# Fitting a minibinder to the lectin domain of a phospholipase A2 receptor

The surface covered by this 89-residue minibinder consisted of an exposed strand, its flanking loops and a neighboring helix. It belongs to the C-type lectin domain of the secretory phospholipase A2 receptor from Pongo abelii. All structures and effects on binding described here came from prediction, with no laboratory measurement.

Target sequence: HGGFCYKIDTVLRSFDQASSGYYCPPALVTITNRFEQAFITSLIGSVVKMKDSYFWIALQDQNDTGEYTWKPAGQKPEPVQYTHWNAHQPRYSGGCVAMRGRHPPGRWEVKHCRHFKAMSLC

Starting binder: MRTRMLEARRENQIWIFAGPKERMERIFKALLKIVRNAKNDEEIREAMESSKELEGFTEDELSILVRMAKAFRESRKRGDDEFRFRIRE

Modelled complex:
Amino acid sequence: HGGFCYKIDTVLRSFDQASSGYYCPPALVTITNRFEQAFITSLIGSVVKMKDSYFWIALQDQNDTGEYTWKPAGQKPEPVQYTHWNAHQPRYSGGCVAMRGRHPPGRWEVKHCRHFKAMSLC
Amino acid sequence: MRTRMLEARRENQIWIFAGPKERMERIFKALLKIVRNAKNDEEIREAMESSKELEGFTEDELSILVRMAKAFRESRKRGDDEFRFRIRE
Repeated sequence: HGGFCYKIDTVLRSFDQASSGYYCPPALVTITNRFEQAFITSLIGSVVKMKDSYFWIALQDQNDTGEYTWKPAGQKPEPVQYTHWNAHQPRYSGGCVAMRGRHPPGRWEVKHCRHFKAMSLC
Repeated sequence: MRTRMLEARRENQIWIFAGPKERMERIFKALLKIVRNAKNDEEIREAMESSKELEGFTEDELSILVRMAKAFRESRKRGDDEFRFRIRE
């Protein structure tokens, strides 16, 4: 958060749970530039060893418009300029975004907001 | 100066602080004392606010450290006593 502190919650949760502000206070991370993304990519690769890990970030297509926006808890949606999508992503509209832990680490993928469970990056 | 990471792990939480090595060492020293010694949330806040190691930290930064220390203390109450700090490159 702001480059000073990041928290990883290793309990697998739906996006709705992770984004509520309760388990990941104050909010899931937003990522607005390649330097922050590179740091986070290095961070998750060095501290988490599970090969199929995913981490929620504060990006979603809340209204199924086809446009993904940053919406950390308690804030207005903000448009996205910087992206780090994995190949063929986003795959569909109306989803929530998780970052891959490996293969390749750091890439963003759309997942089902309620059915997919992931760790959280705060 | 190179950015260093202070990694603190407990239960299902991994907290990563980033900054100059000297700042990370100051956080490490302060957290080690406070998490081990404080008996309640008020003592955590008081210790953070009066810590010489944390002089110059912003209110937002201190608030984050207080929150982390409270979370770690709450884990200890549940009988979880695994507790690790590590400064890394």

Initially, the binder's second strand paired with the target's strand through backbone hydrogen bonds, while its first and third helices gathered around target Phe4. Each trial made substitutions in the reference, the best binder so far.

## The paired strand and its flanks

Trial 1 introduced N12Q/I14L/F17M/R67E. Binder Asn12 and Ile14 had hydrogen-bonded to target Thr10 and Ile8, Phe17 had covered target Phe4 and Cys5, and Arg67 had met target Pro25. The predicted effect on binding was strongly unfavorable. No reliable pose emerged, so the loss could not be traced to one substitution.

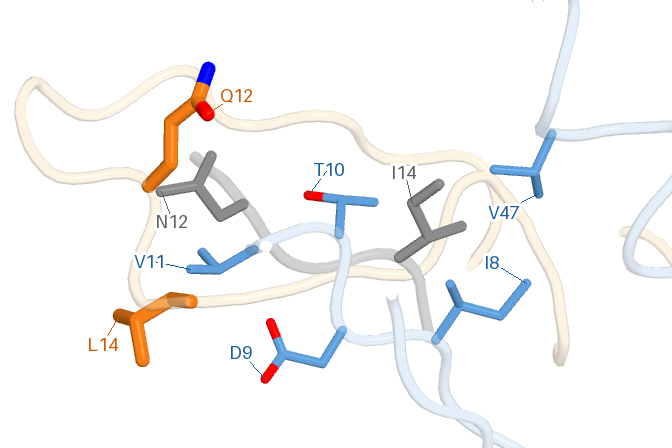
N12Q and I14L near target Ile8, Thr10 and Val11, with old side chains gray, new ones orange and target residues blue. Throughout, dashed lines are the polar contacts of just the one model drawn; the text follows the consensus of the predictions, so the two can differ.

Trial 2, R9L/F57L/I64Y/R88A, replaced binder Arg9 and Arg88, hydrogen-bonded to the target's Val47 backbone and Ser46, and Phe57 and Ile64, both against target Phe4. The variant behaved as a severely compromised binder in the prediction. Its placement was uncertain. Leucine and alanine cannot reproduce arginine's side-chain hydrogen bonds, which may have contributed.

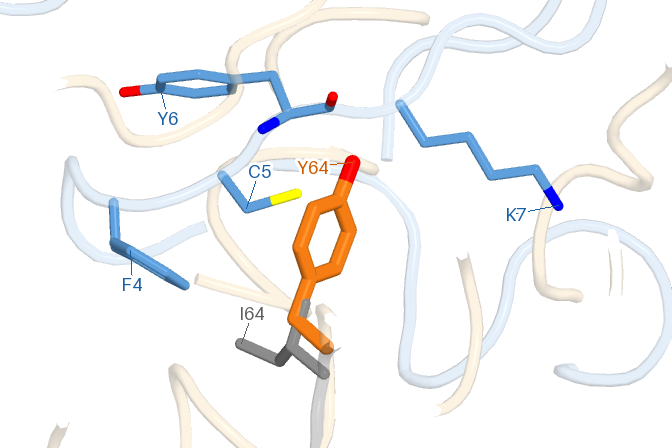
I64Y beside target Phe4, Cys5 and Tyr6.

Trial 3 tested I16A/I27L/R67N/R88L, at binder positions touching target Leu43, Phe4, Pro25 and Ser46, respectively. Checked in silico, it looked like a major downgrade. Binder Ala16 kept its backbone bond to target Tyr6, and both it and Leu88 reached target Phe39. However, binder Leu27 and Asn67 made no lasting contact, and the bonds to target Ser46 and Val47 vanished. The new nonpolar contacts apparently could not compensate.

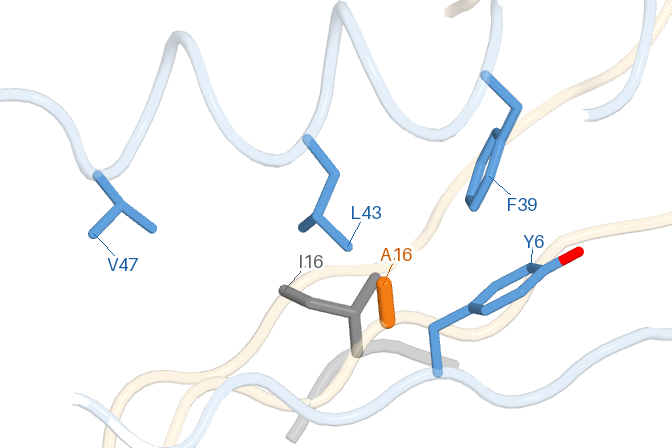
I16A among target Tyr6, Phe39 and Leu43.

Trial 4, R9E/N12E/W15F/F17Y, changed the binder residues bonded to target Val47 and Thr10, plus the aromatics lying over target Cys5. Against the reference, the computed outcome was a large loss. The complex was too uncertain to interpret, although placing glutamate near target Asp9 could have caused repulsion.

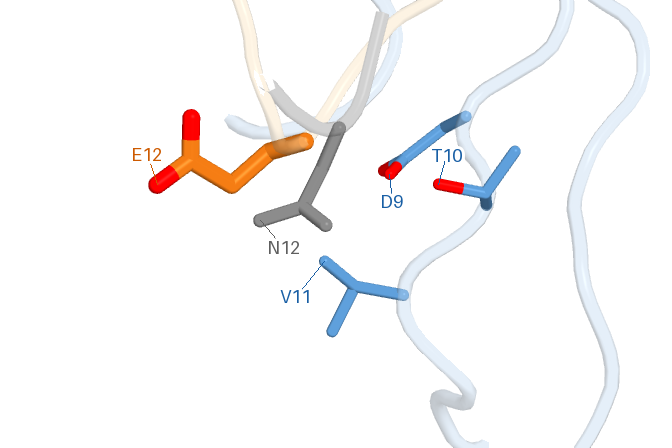
N12E next to target Asp9, Thr10 and Val11.

Trial 5 made M5I/W15T, where binder Met5 had touched target Phe39 and Trp15 had spanned target Cys5 and Lys7. The predicted effect on binding was sharply negative, with no dependable pose. Threonine suits a strand, but perhaps offered too little surface to replace the indole ring against the lysine.

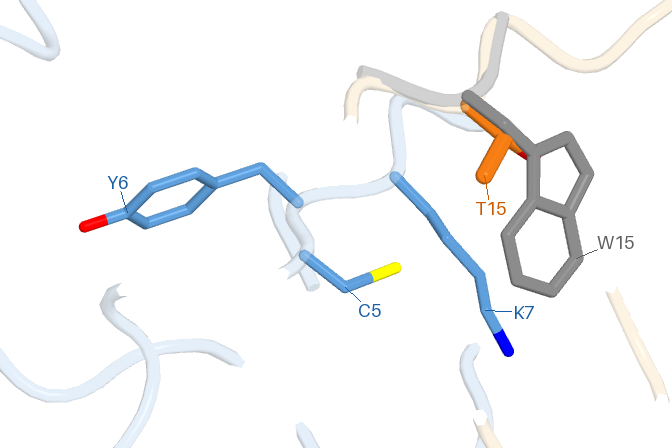
W15T opposite target Cys5, Tyr6 and Lys7.

## The helices over the target's first strand

Trial 6, I27L/F57Y, altered binder residues that both rested on target Phe4. The variant was modelled as a weaker binder. Neither new side chain held a contact, and binder Phe17, Glu61 and Ile64 also left target Phe4, with Glu61 meeting target Cys5 instead. These modest chemical changes seemingly loosened the cluster without an adequate replacement.

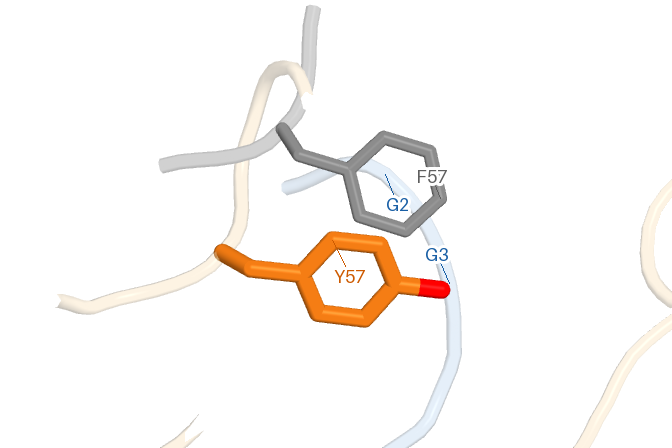
F57Y near target Gly2 and Gly3.

Trial 7 combined F17Y/D60R/I64F/L65A. Binder Phe17 and Ile64 had contacted target Phe4 and Cys5, while Asp60 and Leu65 had no regular target partner. In silico, this looked like a major upgrade, and it became the reference.

Binder Arg60 now hydrogen-bonded to the backbone of target Cys5 and Cys122, and Glu61 to that of target Gly3. Binder Phe64 lay against target Cys5 and Tyr6, Tyr17 stayed on target Cys5, and Ala65 made no contact. Contacts from binder Met5 to target Phe39, Trp15 to target Cys5 and Ile27 to target Phe4 disappeared. Arginine's reach toward exposed backbone and phenylalanine's broad face plausibly anchored the third helix, but no substitution was isolated. F17Y had also appeared in the unsuccessful fourth trial, showing how much accompanying changes can matter.

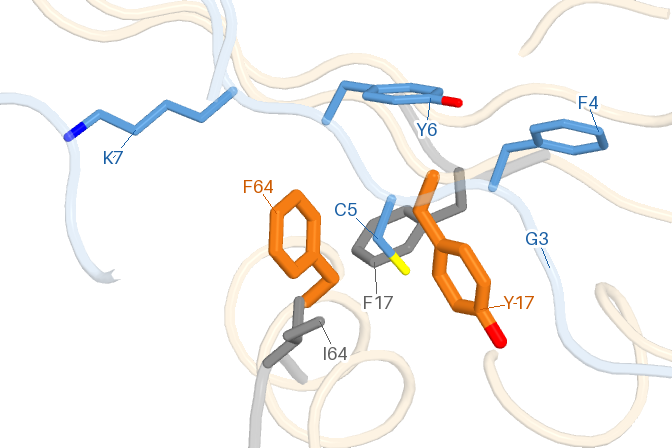
I64F and F17Y around target Phe4, Cys5 and Tyr6.

Trial 8 applied I14T/R23L/R60F/F64Y. Binder Ile14 had paired with target Ile8, Arg23 had grazed the target's first residues, and Arg60 and Phe64 had converged on target Cys5. The predicted outcome was a heavy loss, without a credible pose. Phenylalanine at position 60 could not supply arginine's hydrogen bonds, one possible cause.

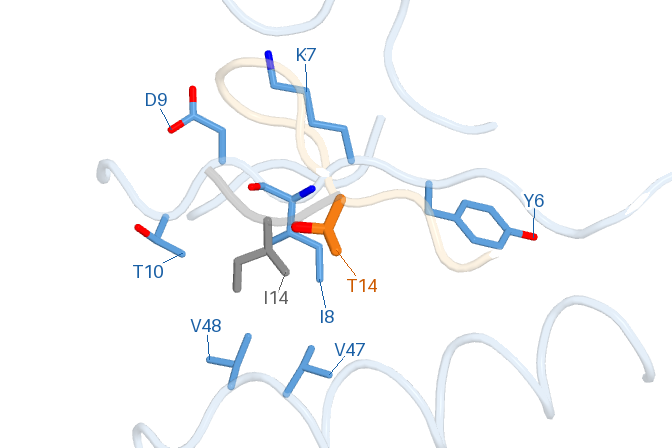
I14T near target Ile8, Thr10 and Val47.

Trial 9, I14Y/F64L, revisited the binder's partners for target Ile8 and for target Cys5 and Tyr6. The computed effect on binding was strongly unfavorable, and the binder's position was unresolved. Tyrosine may have crowded the strand's end, or leucine may have covered less surface than the ring it replaced.

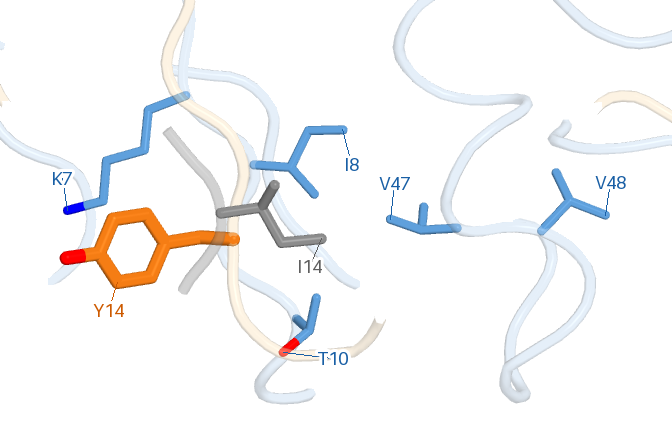
I14Y near target Ile8, Thr10 and Val48.

## The rim and its surroundings

Trial 10 introduced E7N/R23E. Binder Glu7 had only brushed target Val47, and Arg23 target His1 through Gly3. The variant was predicted to be a much poorer binder, with no trustworthy pose. Such faint contacts did not explain the result.

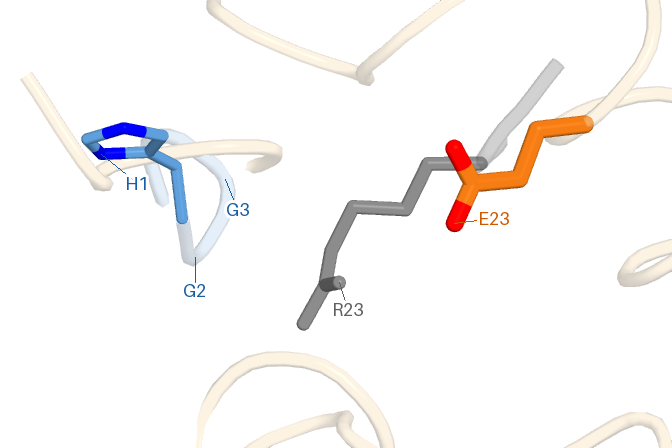
R23E beside target His1, Gly2 and Gly3.

Trial 11 tested T3F/R9E/N12E/R88M. Binder Thr3 had no steady partner, Arg9 and Asn12 had bonded to target Val47 and Thr10, and Arg88 had skimmed target Ser46. The calculation indicated a steep downgrade and left the docking uncertain. As in trial 4, Glu9 could not donate arginine's hydrogen bond, and Glu12 may have been repelled by target Asp9.

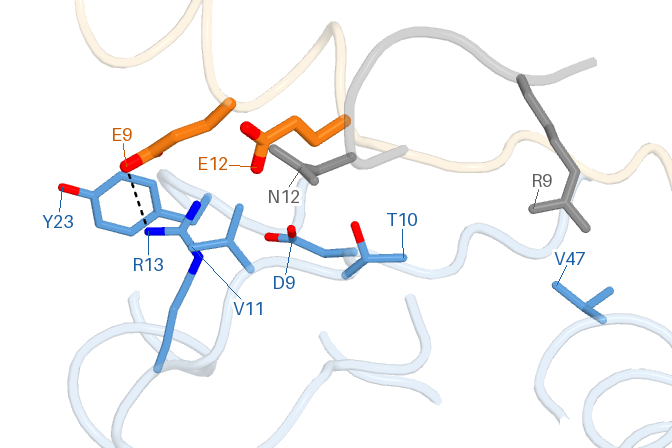
N12E and R9E near target Asp9, Thr10 and Val47.

Trial 12, A18E/R23I/R60H/F64D, changed binder Ala18, which paired with target Phe4 and touched target Phe39, along with the peripheral Arg23 and the Arg60 and Phe64 over target Cys5. Relative to the reference, the modelled outcome was a large loss. No convincing complex formed, possibly because carboxylates are costly to bury against nonpolar surfaces.

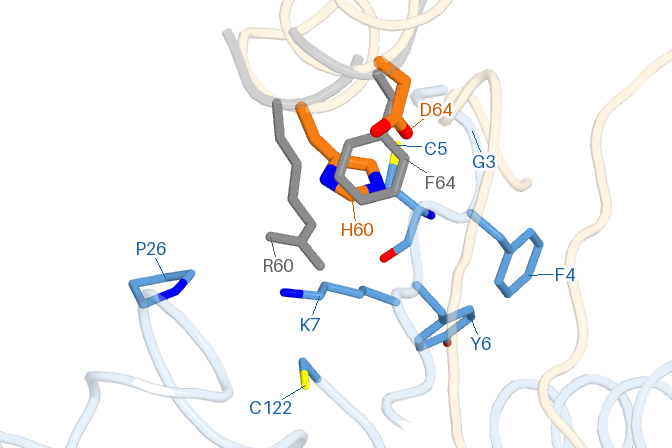
R60H and F64D near target Cys5, Tyr6 and Cys122.

Trial 13 made R4F/F72Y, in the binder's first strand and third helix, where neither residue had consistently touched the target. The predicted effect on binding was favorable, and both substitutions entered the reference. The new side chains also stayed off the target, so direct contacts did not explain the gain. An effect on the binder's own fold was possible.

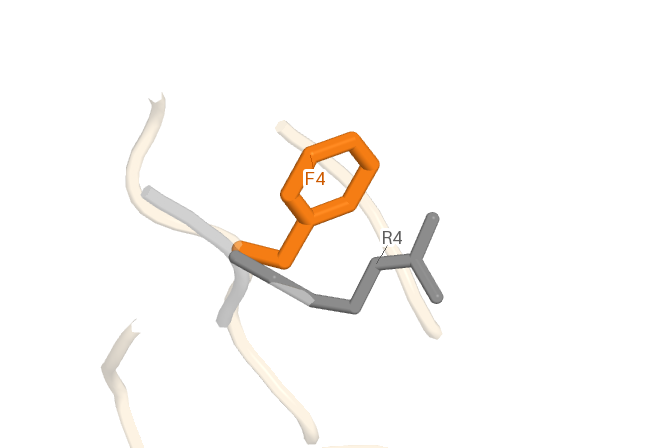
R4F, with no target residue close enough to draw.

## The second strand and third helix

Trial 14 combined N12S/I14R/E61F/R67E. Binder Asn12 and Ile14 had paired with target Thr10 and Ile8, Glu61 had bonded to target Gly3, and Arg67 had rested on target Pro26. The variant behaved as a far weaker binder in the model.

The pose shifted, although backbone pairing at both positions survived. Binder Ser12 gained a hydrogen bond to target Asp9, Arg60 regained one to target Cys122, and Arg14 touched target Val47. Meanwhile, binder Phe61 scarcely reached target Cys5, Glu67 lost contact, and Arg9 and Arg88 released target Val47 and Ser46. The lost anchors probably outweighed the additions.

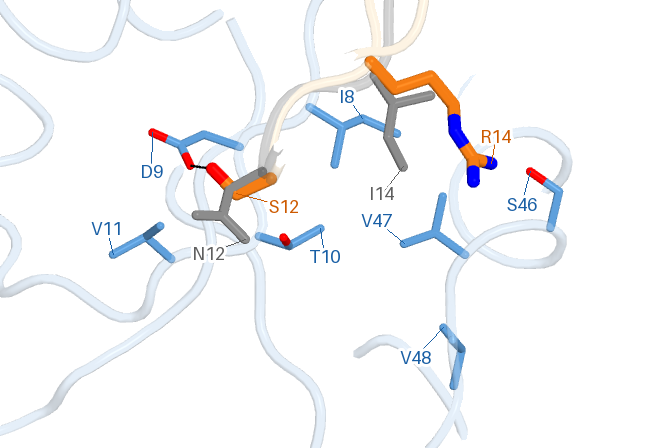
N12S and I14R near target Asp9, Thr10 and Val47.

Trial 15, L62R/K70Y, changed third-helix residues with no stable target contact. Checked computationally, it looked like a substantial downgrade. Neither replacement engaged the target, while binder Met5 gained contact with target Leu43 and Ile16 with target Tyr6. These contacts did not account for the loss, though arginine in place of leucine might have disturbed the binder's own packing.

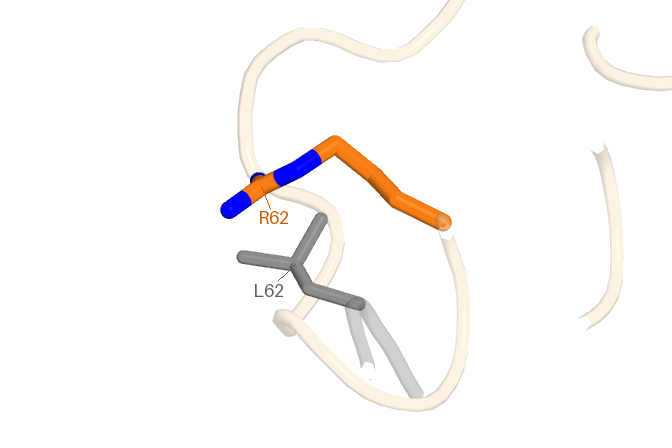
L62R, with no target residue near enough to show.

Trial 16 tested I14F/R60Y/F64Y/R67A, at binder positions contacting target Ile8, Cys5, Tyr6 and Pro26, respectively. The predicted binding outcome was a large loss, with no well-defined pose. Removing the arginines may have weakened the helix's hold. Every variant with Tyr64 fared badly, but that substitution was never tested alone.

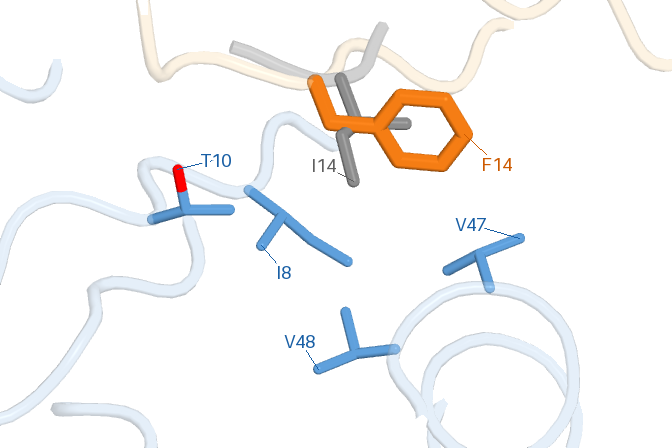
I14F near target Ile8, Thr10 and Val47.

## The interface as a whole

The best design came from trial 13 and carried R4F/F17Y/D60R/I64F/L65A/F72Y. It was predicted to bind far better than the starting design, with a confidently modelled interface.

Final binder: MRTFMLEARRENQIWIYAGPKERMERIFKALLKIVRNAKNDEEIREAMESSKELEGFTERELSFAVRMAKAYRESRKRGDDEFRFRIRE

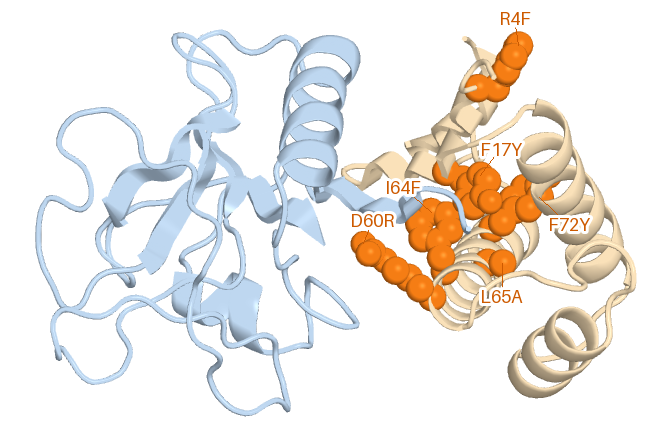
The final complex, with the target pale blue, the binder pale orange and side chains differing from the start as orange spheres.

The predictions favored a paired strand, with binder Asn12, Ile14, Ile16 and Ala18 bonding through their backbones to target Thr10, Ile8, Tyr6 and Phe4. Nonpolar side chains at binder positions 16 and 18 suited target Leu43 and Phe39, while Trp15 covered target Lys7. Around target Cys5, the preferred combination was aromatic Tyr17 and Phe64, with Arg60 and Glu61 hydrogen-bonding to the target backbone. At the edges, binder Arg9 and Arg88 provided long hydrogen-bond donors for target Val47 and Ser46, and Arg67 met target Pro26.

The predictions disfavored variants that replaced Ile14, removed these arginines, put acids at binder positions 9, 12, 18 or 64, or exchanged Phe64 for tyrosine or leucine. Because substitutions always came in groups, these preferences were firmer for combinations than for any single residue.